The target is the DNA repair protein RadC from Eubacteriales, and the sequence used may represent a single domain of it. The binder is a nanobody (VHH), placed against a site made of helical, strand and loop segments.

Target sequence: MEFTEIPVVRLKIIKEYDLKISDRNVYSADEAGPIFEDFIGGATLERLALLCIDSSNYAINVAILNIGNNKNVEVVPSEIFKIALLSNATSIIICHNHPSGLLEPSQYDIEVTKKIGRIGYLLGIKLIDSMIMGYNGEYFSMRNELKKAGEKNDSY

Starting nanobody sequence: QVQLVESGGGLVQAGGSLRLSCAVSGRTLSELVTGWFRQAPGKEREFVATINNVYDEILYADSVKGRFTISRDTAKNMVFLQMNSLKIEDTALYYCAVVYPAFISDPRDPDQYDYWGQGTQVTVSS

In silico complex, binder last:
């Protein structure tokens, strides 16, 4: 009887380097913006970045999501949630840059936000925000528009 | 500008009924998660009911199941809470709140909602 082999494997996250940040407490795009500016700001091609956050709103790690030779960022949900799950994240923020500096989300950006939010809901991993980095630390927050209107209600 | 305006509160005897309304402006209700929450004096804000039009999900707090019904009228951009068989312990300030479904993982958690109305008082007397 002849045998063949199938590998036995284990997965782990490997640290590449430490990103220096001023505060690991992240509750919203406001705290995440500077982190993403340092991480992917000024990139000449579109990149997609992930920030993983624990149940105490403490930043766990950041990652660049590479999708091969992608000239436009194609978002693969399995790559996002593979990292989030292995990081034991309870929430995430995603961010991509527009090398043009324009902050307006495309229809694709909106559809991705909805898709990632839905998958996160099913997995119990909250999508806190979906952000777009422009020039000089400027960013767009897809969540801010609704939250900004709520801020005028002093009850909160 | 998003506005949430609750109405329909008031004084009612135990066993009675009230219908609360939440008028939403500045956003389209069909794209939102809407929740009803309440806060009694000296207590934390607690979940009552939620309706998610995108995930087709309605949830109720155990304390109100069978007595309260959440519903909506998307043409009028309104959400309702029908409260039947009211008890003294239902006395509270009732709030509606909204969030885009992409940004919520637990619709029962008031801290996950982005915008809140000012509330409508429900007082249940013996």
């Amino acid at each position: 009887m002849e045998f063949t082999e199938i590998p036995v494997v284990r997965l782990k996250i490997i640290k590449e380097y430490d990103l220096k940040i001023s505060d690991r407490n992240v509750y919203s795009a406001d705290e995440a913006g500077p982190i993403f500016e340092d991480f992917i700001g000024g990139a000449t091609l579109e990149r997609l970045a992930l920030l993983c956050i624990d149940s105490s709103n403490y930043a766990i790690n950041v990652a660049i999501l590479n999708i091969g030779n992608n000239k436009n960022v194609e978002v693969v949900p399995s790559e996002i949630f593979k990292i989030a799950l292995l990081s034991n994240a309870t929430s995430i923020i995603i961010c991509h840059n527009h090398p043009s500096g324009l902050l307006e989300p495309s229809q694709y950006d909106i559809e991705v936000t909805k898709k990632i939010g839905r998958i996160g809901y099913l997995l119990g991993i909250k999508l806190i925000d979906s952000m777009i980095m422009g020039y000089n630390g400027e960013y767009f927050s897809m969540r801010n528009e609704l939250k900004k209107a709520g801020e005028k209600n002093d009850s909160y | 500008q998003v506005q949430l305006v609750e109405s329909g509160g008031g004084l009612v005897q135990a066993g009675g009924s009230l219908r609360l309304s939440c008028a939403v402006s500045g956003r389209t209700l069909s794209e939102l998660v809407t929740g009803w929450f309440r806060q009694a004096p000296g207590k934390e804000r607690e979940f009552v009911a939620t309706i998610n039009n995108v995930y087709d999900e309605i949830l109720y707090a155990d304390s109100v199941k069978g007595r309260f019904t959440i519903s909506r009228d998307t043409a009028k951009n309104m959400v309702f809470l029908q409260m039947n068989s009211l008890k003294i312990e239902d006395t509270a300030l009732y709030y509606c709140a909204v969030v885009y479904p992409a940004f919520i993982s637990d619709p029962r958690d008031p801290d996950q909602y982005d915008y809140w109305g000012q509330g409508t008082q429900v007082t249940v007397s013996s």

Residues are numbered sequentially along each chain, not by an antibody scheme. In the starting design, CDR2 meets target R118 and Y121, while CDR3 reaches target T113, Y121, K126 to D129, M142, R143, L146 and K147. All structures and outcomes described here are computational predictions, and none has been checked by experiment.

## Mutant 1

The mutation is F to W at position 103 in CDR3, where the phenylalanine rests against target T113, L127, I128, D129, M142 and R143. Computed binding is essentially unchanged, and the starting design remains the running best. Tryptophan touches the same residues, suggesting that either aromatic ring fits here.

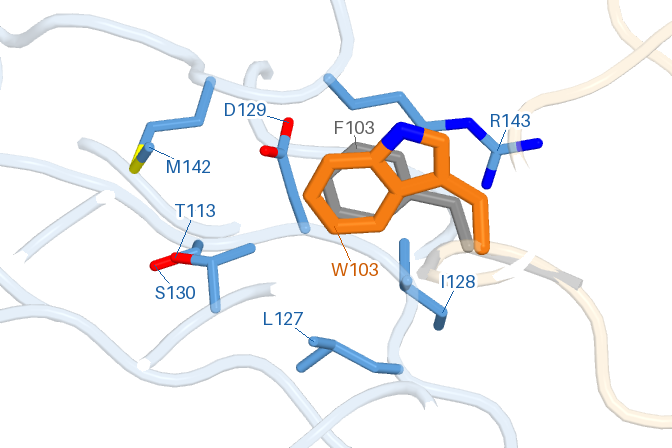
F to W at position 103, with the old side chain in gray, the new one in orange and target residues, including T113, L127 and M142, in blue. These views use one predicted model apiece and draw its polar contacts as dashes; some don't hold up in repeat predictions, and the text doesn't count them.

## Mutant 2

P to A at position 101 is combined with F to W at position 103. The proline has no steady target contact, and the phenylalanine occupies the patch just described. This mutant is superior by the score and becomes the running best.

A101 only grazes target G117, but the pose shifts. W103 adds target L146, binder E31 forms a salt bridge with target K114, and binder N52 hydrogen-bonds to target Y121. Since tryptophan alone makes no difference, removing the proline probably lets the loop settle differently, perhaps in concert with the larger ring.

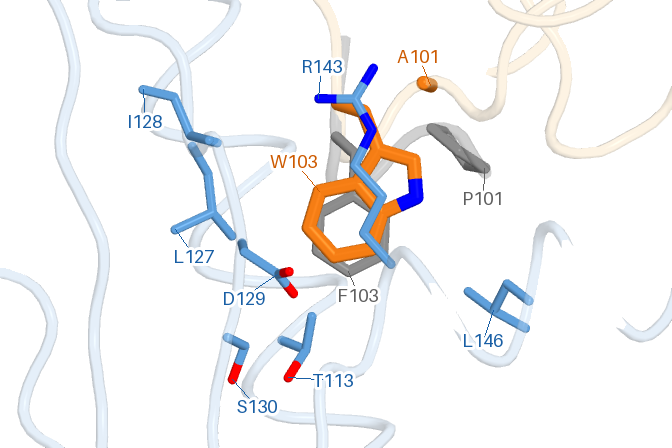
P to A at position 101 and F to W at position 103, with target residues including T113, L127, R143 and L146.

## Mutant 3

Y to L at position 115 replaces a CDR3 tyrosine that lightly brushes target L146 and K147. Computed binding goes down, so the tyrosine stays. Leucine lies against target G150 and new contacts form nearby, but CDR2 loses contacts with target Y121 and L122. The tyrosine may help set the binder's overall orientation.

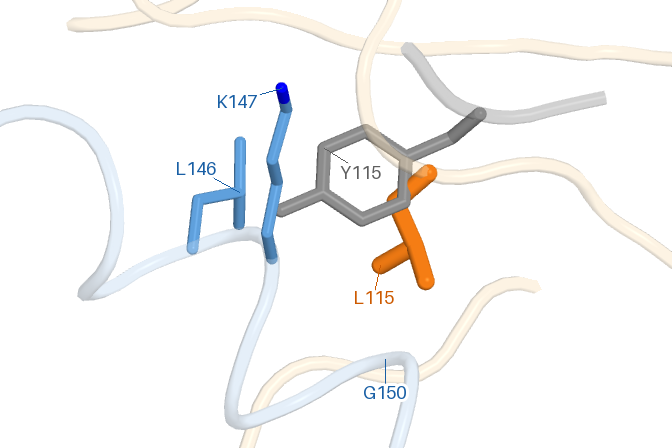
Y to L at position 115, beside target L146, K147 and G150.

## Mutant 4

This mutant pairs R to Q at position 27 in CDR1 with N to W at position 52 in CDR2. R27 has marginal contact with target L146 and G150, while N52 sits against target Y121 and hydrogen-bonds to it. The pair is far inferior by the score and is discarded. No reliable pose is predicted. Tryptophan might crowd target Y121, although the two effects cannot be separated.

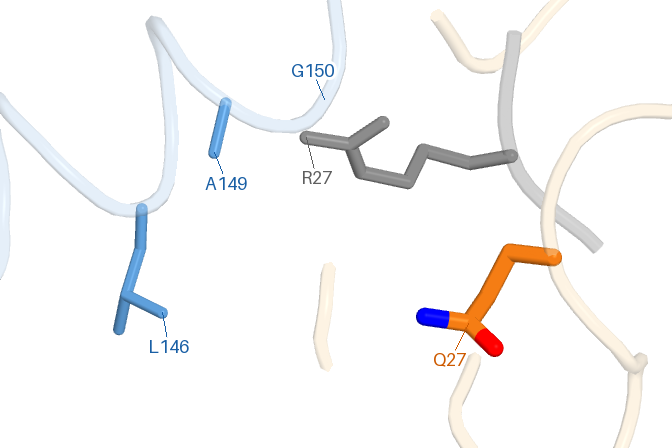
R to Q at position 27, with target L146, A149 and G150.

## Mutant 5

E to Q at position 31 accompanies Y to V at position 55. E31, in CDR1, forms a salt bridge with target K114. Y55, in CDR2, hydrogen-bonds to the backbone of target R118 and leans on Y121 and L122. Computed binding goes down sharply, and the running best stands. The binder can no longer be placed with confidence, which could reflect loss of the charge, the ring or both.

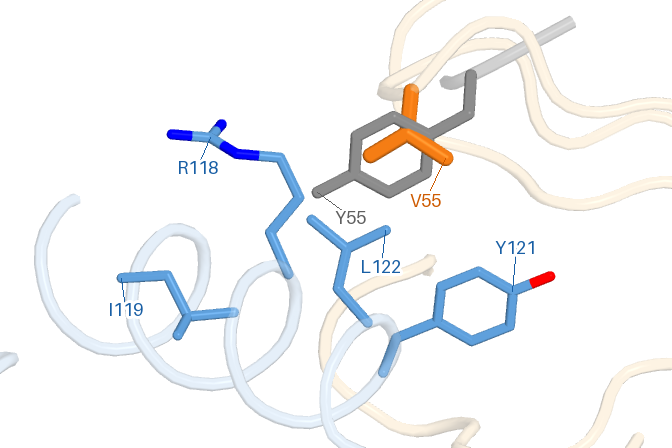
Y to V at position 55, near target R118, Y121 and L122.

## Mutant 6

Two CDR3 neighbors change: D to Q at position 114 and Y to Q at position 115. D114 makes a salt bridge with target R143, and Y115 skims target L146 and K147. By the score the mutant is far inferior, and neither mutation is kept. Its pose is uncertain. Neutral glutamine cannot replace the charge pairing, but losing the tyrosine may also contribute.

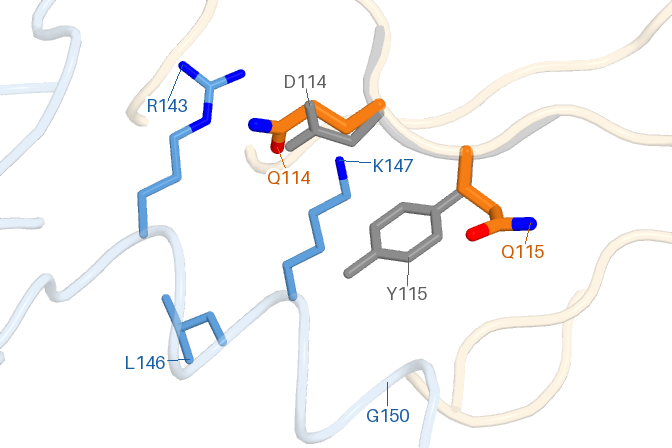
D to Q at position 114 and Y to Q at position 115, laid onto the earlier design's pose beside target R143, L146, K147 and G150.

## Mutant 7

A to M at position 102 lengthens a CDR3 side chain that scarcely reaches target T113, K114, G117 and L127. Computed binding goes up, and the mutation is carried forward. Methionine nestles against target T113, K114 and L146, and its flexible, nonpolar chain probably fills space that alanine leaves empty. Elsewhere, binder D114 gains a salt bridge with target K147, while binder N52 and V54 lose contacts.

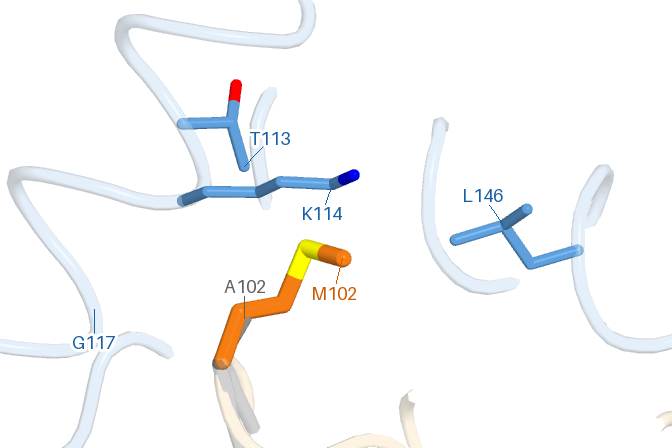
A to M at position 102, among target T113, K114, G117 and L146.

## Mutant 8

The mutation is R to F at position 27, where the arginine now rests on target A149. The result is about level by the score, leaving the running best in place. Phenylalanine contacts target G150 instead, and binder Q1 loses its backbone hydrogen bond to that residue. These changes may offset each other.

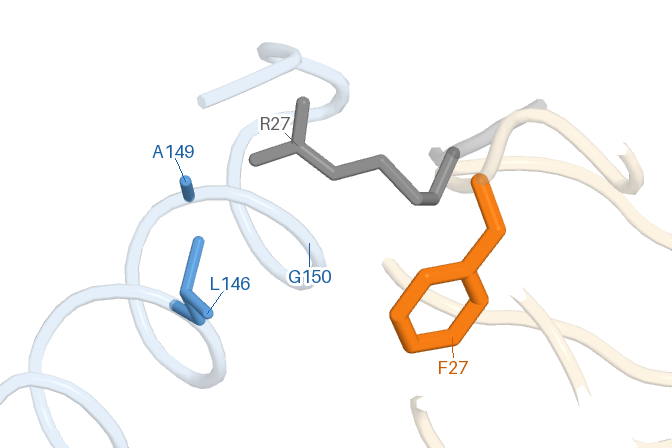
R to F at position 27, beside target L146, A149 and G150.

## Mutant 9

R to F at position 27 is now joined by T to V at position 34, also in CDR1. R27 touches target A149, whereas T34 has no persistent contact. Computed binding hardly moves, and neither mutation is adopted. Neither new side chain engages the target steadily, consistent with a peripheral role for both positions.

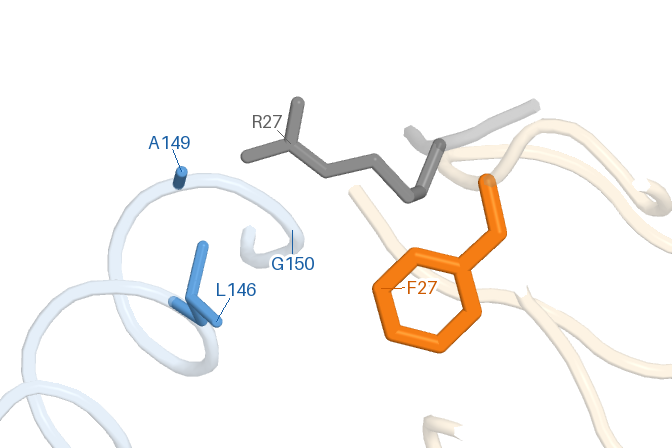
R to F at position 27 in the double mutant, with target L146, A149 and G150.

## Mutant 10

Y to F at position 55 removes the hydroxyl from a ring lying against target R118 and Y121. Superior by the score, this mutant becomes the running best. F55 keeps both contacts and adds target L122, and binder V54 regains target R118, although salt bridges to target K114 and K147 are lost. The tyrosine's earlier hydrogen bond is already absent before this change, so a less polar ring plausibly suits the patch better.

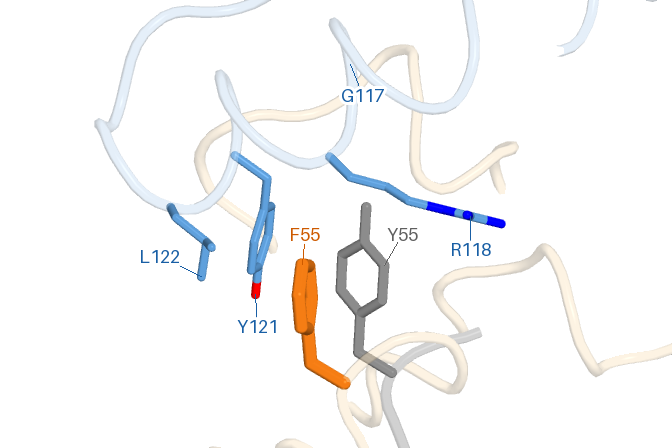
Y to F at position 55, with target G117, R118, Y121 and L122.

## Mutant 11

W to F at position 103 comes with Q to R at position 112. W103 covers the patch around target L127 and M142, and Q112 touches target K126. Computed binding goes down steeply, and both mutations are dropped. No dependable pose emerges. Because F and W perform alike in the starting design, repulsion between the new arginine and target K126 is a plausible cause, but the remodelled loop may now need tryptophan.

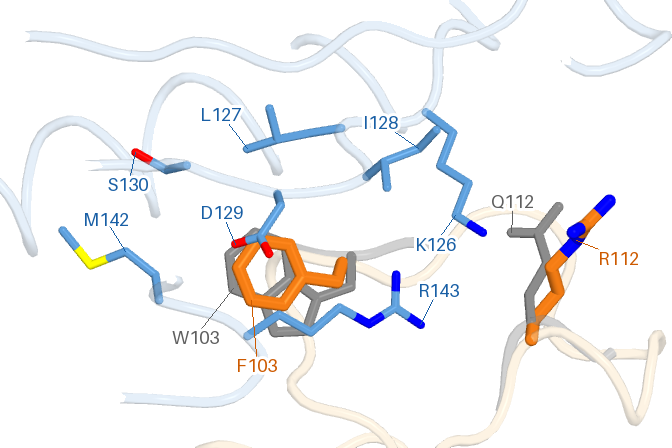
W to F at position 103 and Q to R at position 112, with target residues including K126, L127, M142 and R143.

## Mutant 12

S to L at position 105 enlarges a CDR3 residue tucked against the target loop at G124, I125 and K126. The mutant is inferior by the score, so serine is retained. Leucine reaches target Y121, G124 and K126, but binder I104 and P107 lose Y121, and binder Q112 loses K126. The added bulk appears to displace its neighbors.

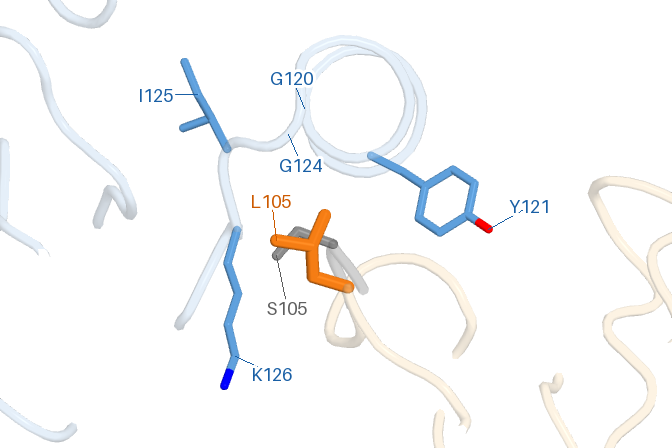
S to L at position 105, near target Y121, G124, I125 and K126.

## Mutant 13

E to Y at position 31 is combined with D to Q at position 114. The old residues form salt bridges with target R118 and R143, respectively. Computed binding goes down by a wide margin, and the running best is unchanged. The prediction yields no trustworthy pose. Lost charge pairing is a likely explanation, though each mutation's share is unknown.

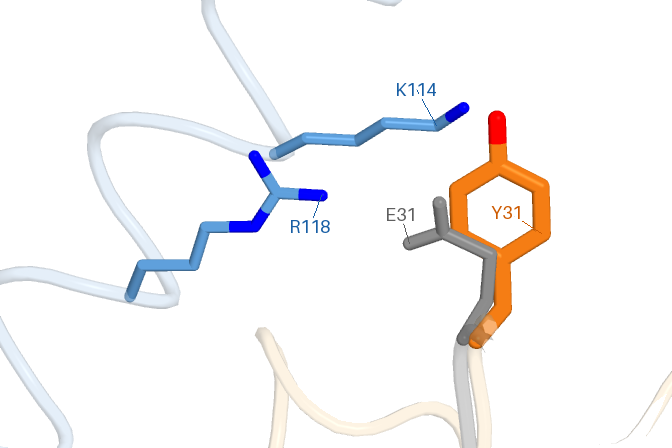
E to Y at position 31, laid onto the earlier design's pose beside target K114 and R118.

## Mutant 14

F to Y at position 55 is paired with E to T at position 57. F55 contacts target R118, Y121 and L122, while E57 lies against Y121 and hydrogen-bonds to it. The combination is far inferior by the score and is set aside.

Y55 keeps the ring's contacts, but the shorter T57 hardly reaches target Y121. Restoring tyrosine reverses an earlier gain, and the larger size of this drop suggests that losing the glutamate's contacts also matters.

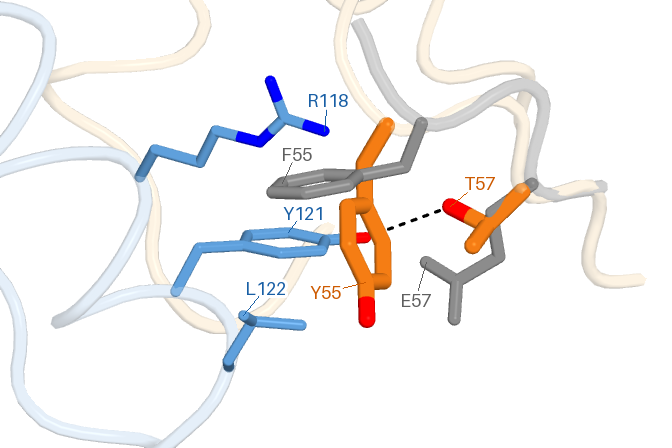
F to Y at position 55 and E to T at position 57, with target R118, Y121 and L122.

## Mutant 15

D to Y at position 114 replaces the aspartate paired with target R143. Computed binding goes down markedly, and the aspartate stays. No pose can be assigned with confidence. This single mutation isolates the position, and since both mutants carrying glutamine here fare similarly, loss of the salt bridge is a likelier common cause than tyrosine's bulk.

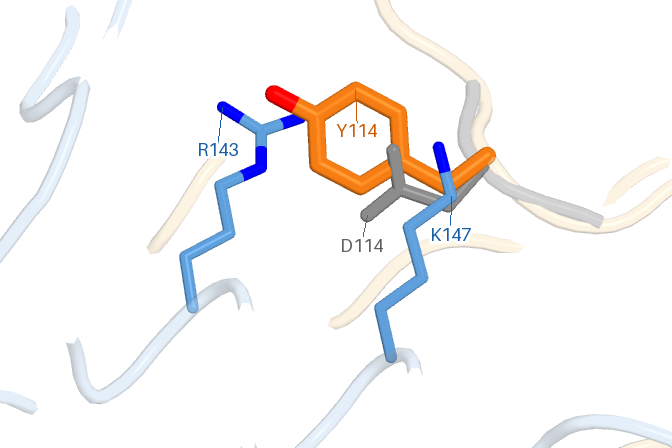
D to Y at position 114, laid onto the earlier design's pose beside target R143 and K147.

## The resulting design

The overall best is mutant 10, which carries Y to F at position 55, P to A at position 101, A to M at position 102 and F to W at position 103. It is far superior to the starting design by the score, and its interface is predicted with confidence.

Final nanobody sequence: QVQLVESGGGLVQAGGSLRLSCAVSGRTLSELVTGWFRQAPGKEREFVATINNVFDEILYADSVKGRFTISRDTAKNMVFLQMNSLKIEDTALYYCAVVYAMWISDPRDPDQYDYWGQGTQVTVSS

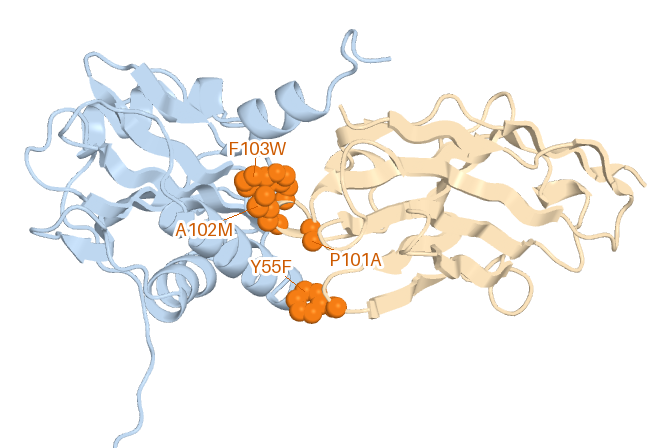
The whole final complex, with the target in pale blue, the binder in pale orange and side chains that differ from the start as orange spheres.

The predictions favor a nonpolar CDR3 core, with methionine at binder position 102 against target T113 and K114, a large aromatic at 103 over target L127 and M142, and alanine in place of proline at 101. In CDR2 they favor phenylalanine at 55 against target R118, Y121 and L122, and probably a hydrogen-bonding glutamate at 57.

Around this core, acidic side chains suit the target's basic residues, most clearly binder D114 opposite R143 and, less certainly, binder E31 near K114 and R118. A small residue at binder position 105 and tyrosine at 115 are each preferred to leucine. The predictions argue against removing the charge at 114 and, on the weaker evidence of double mutants, against adding bulk at 52 or positive charge at 112.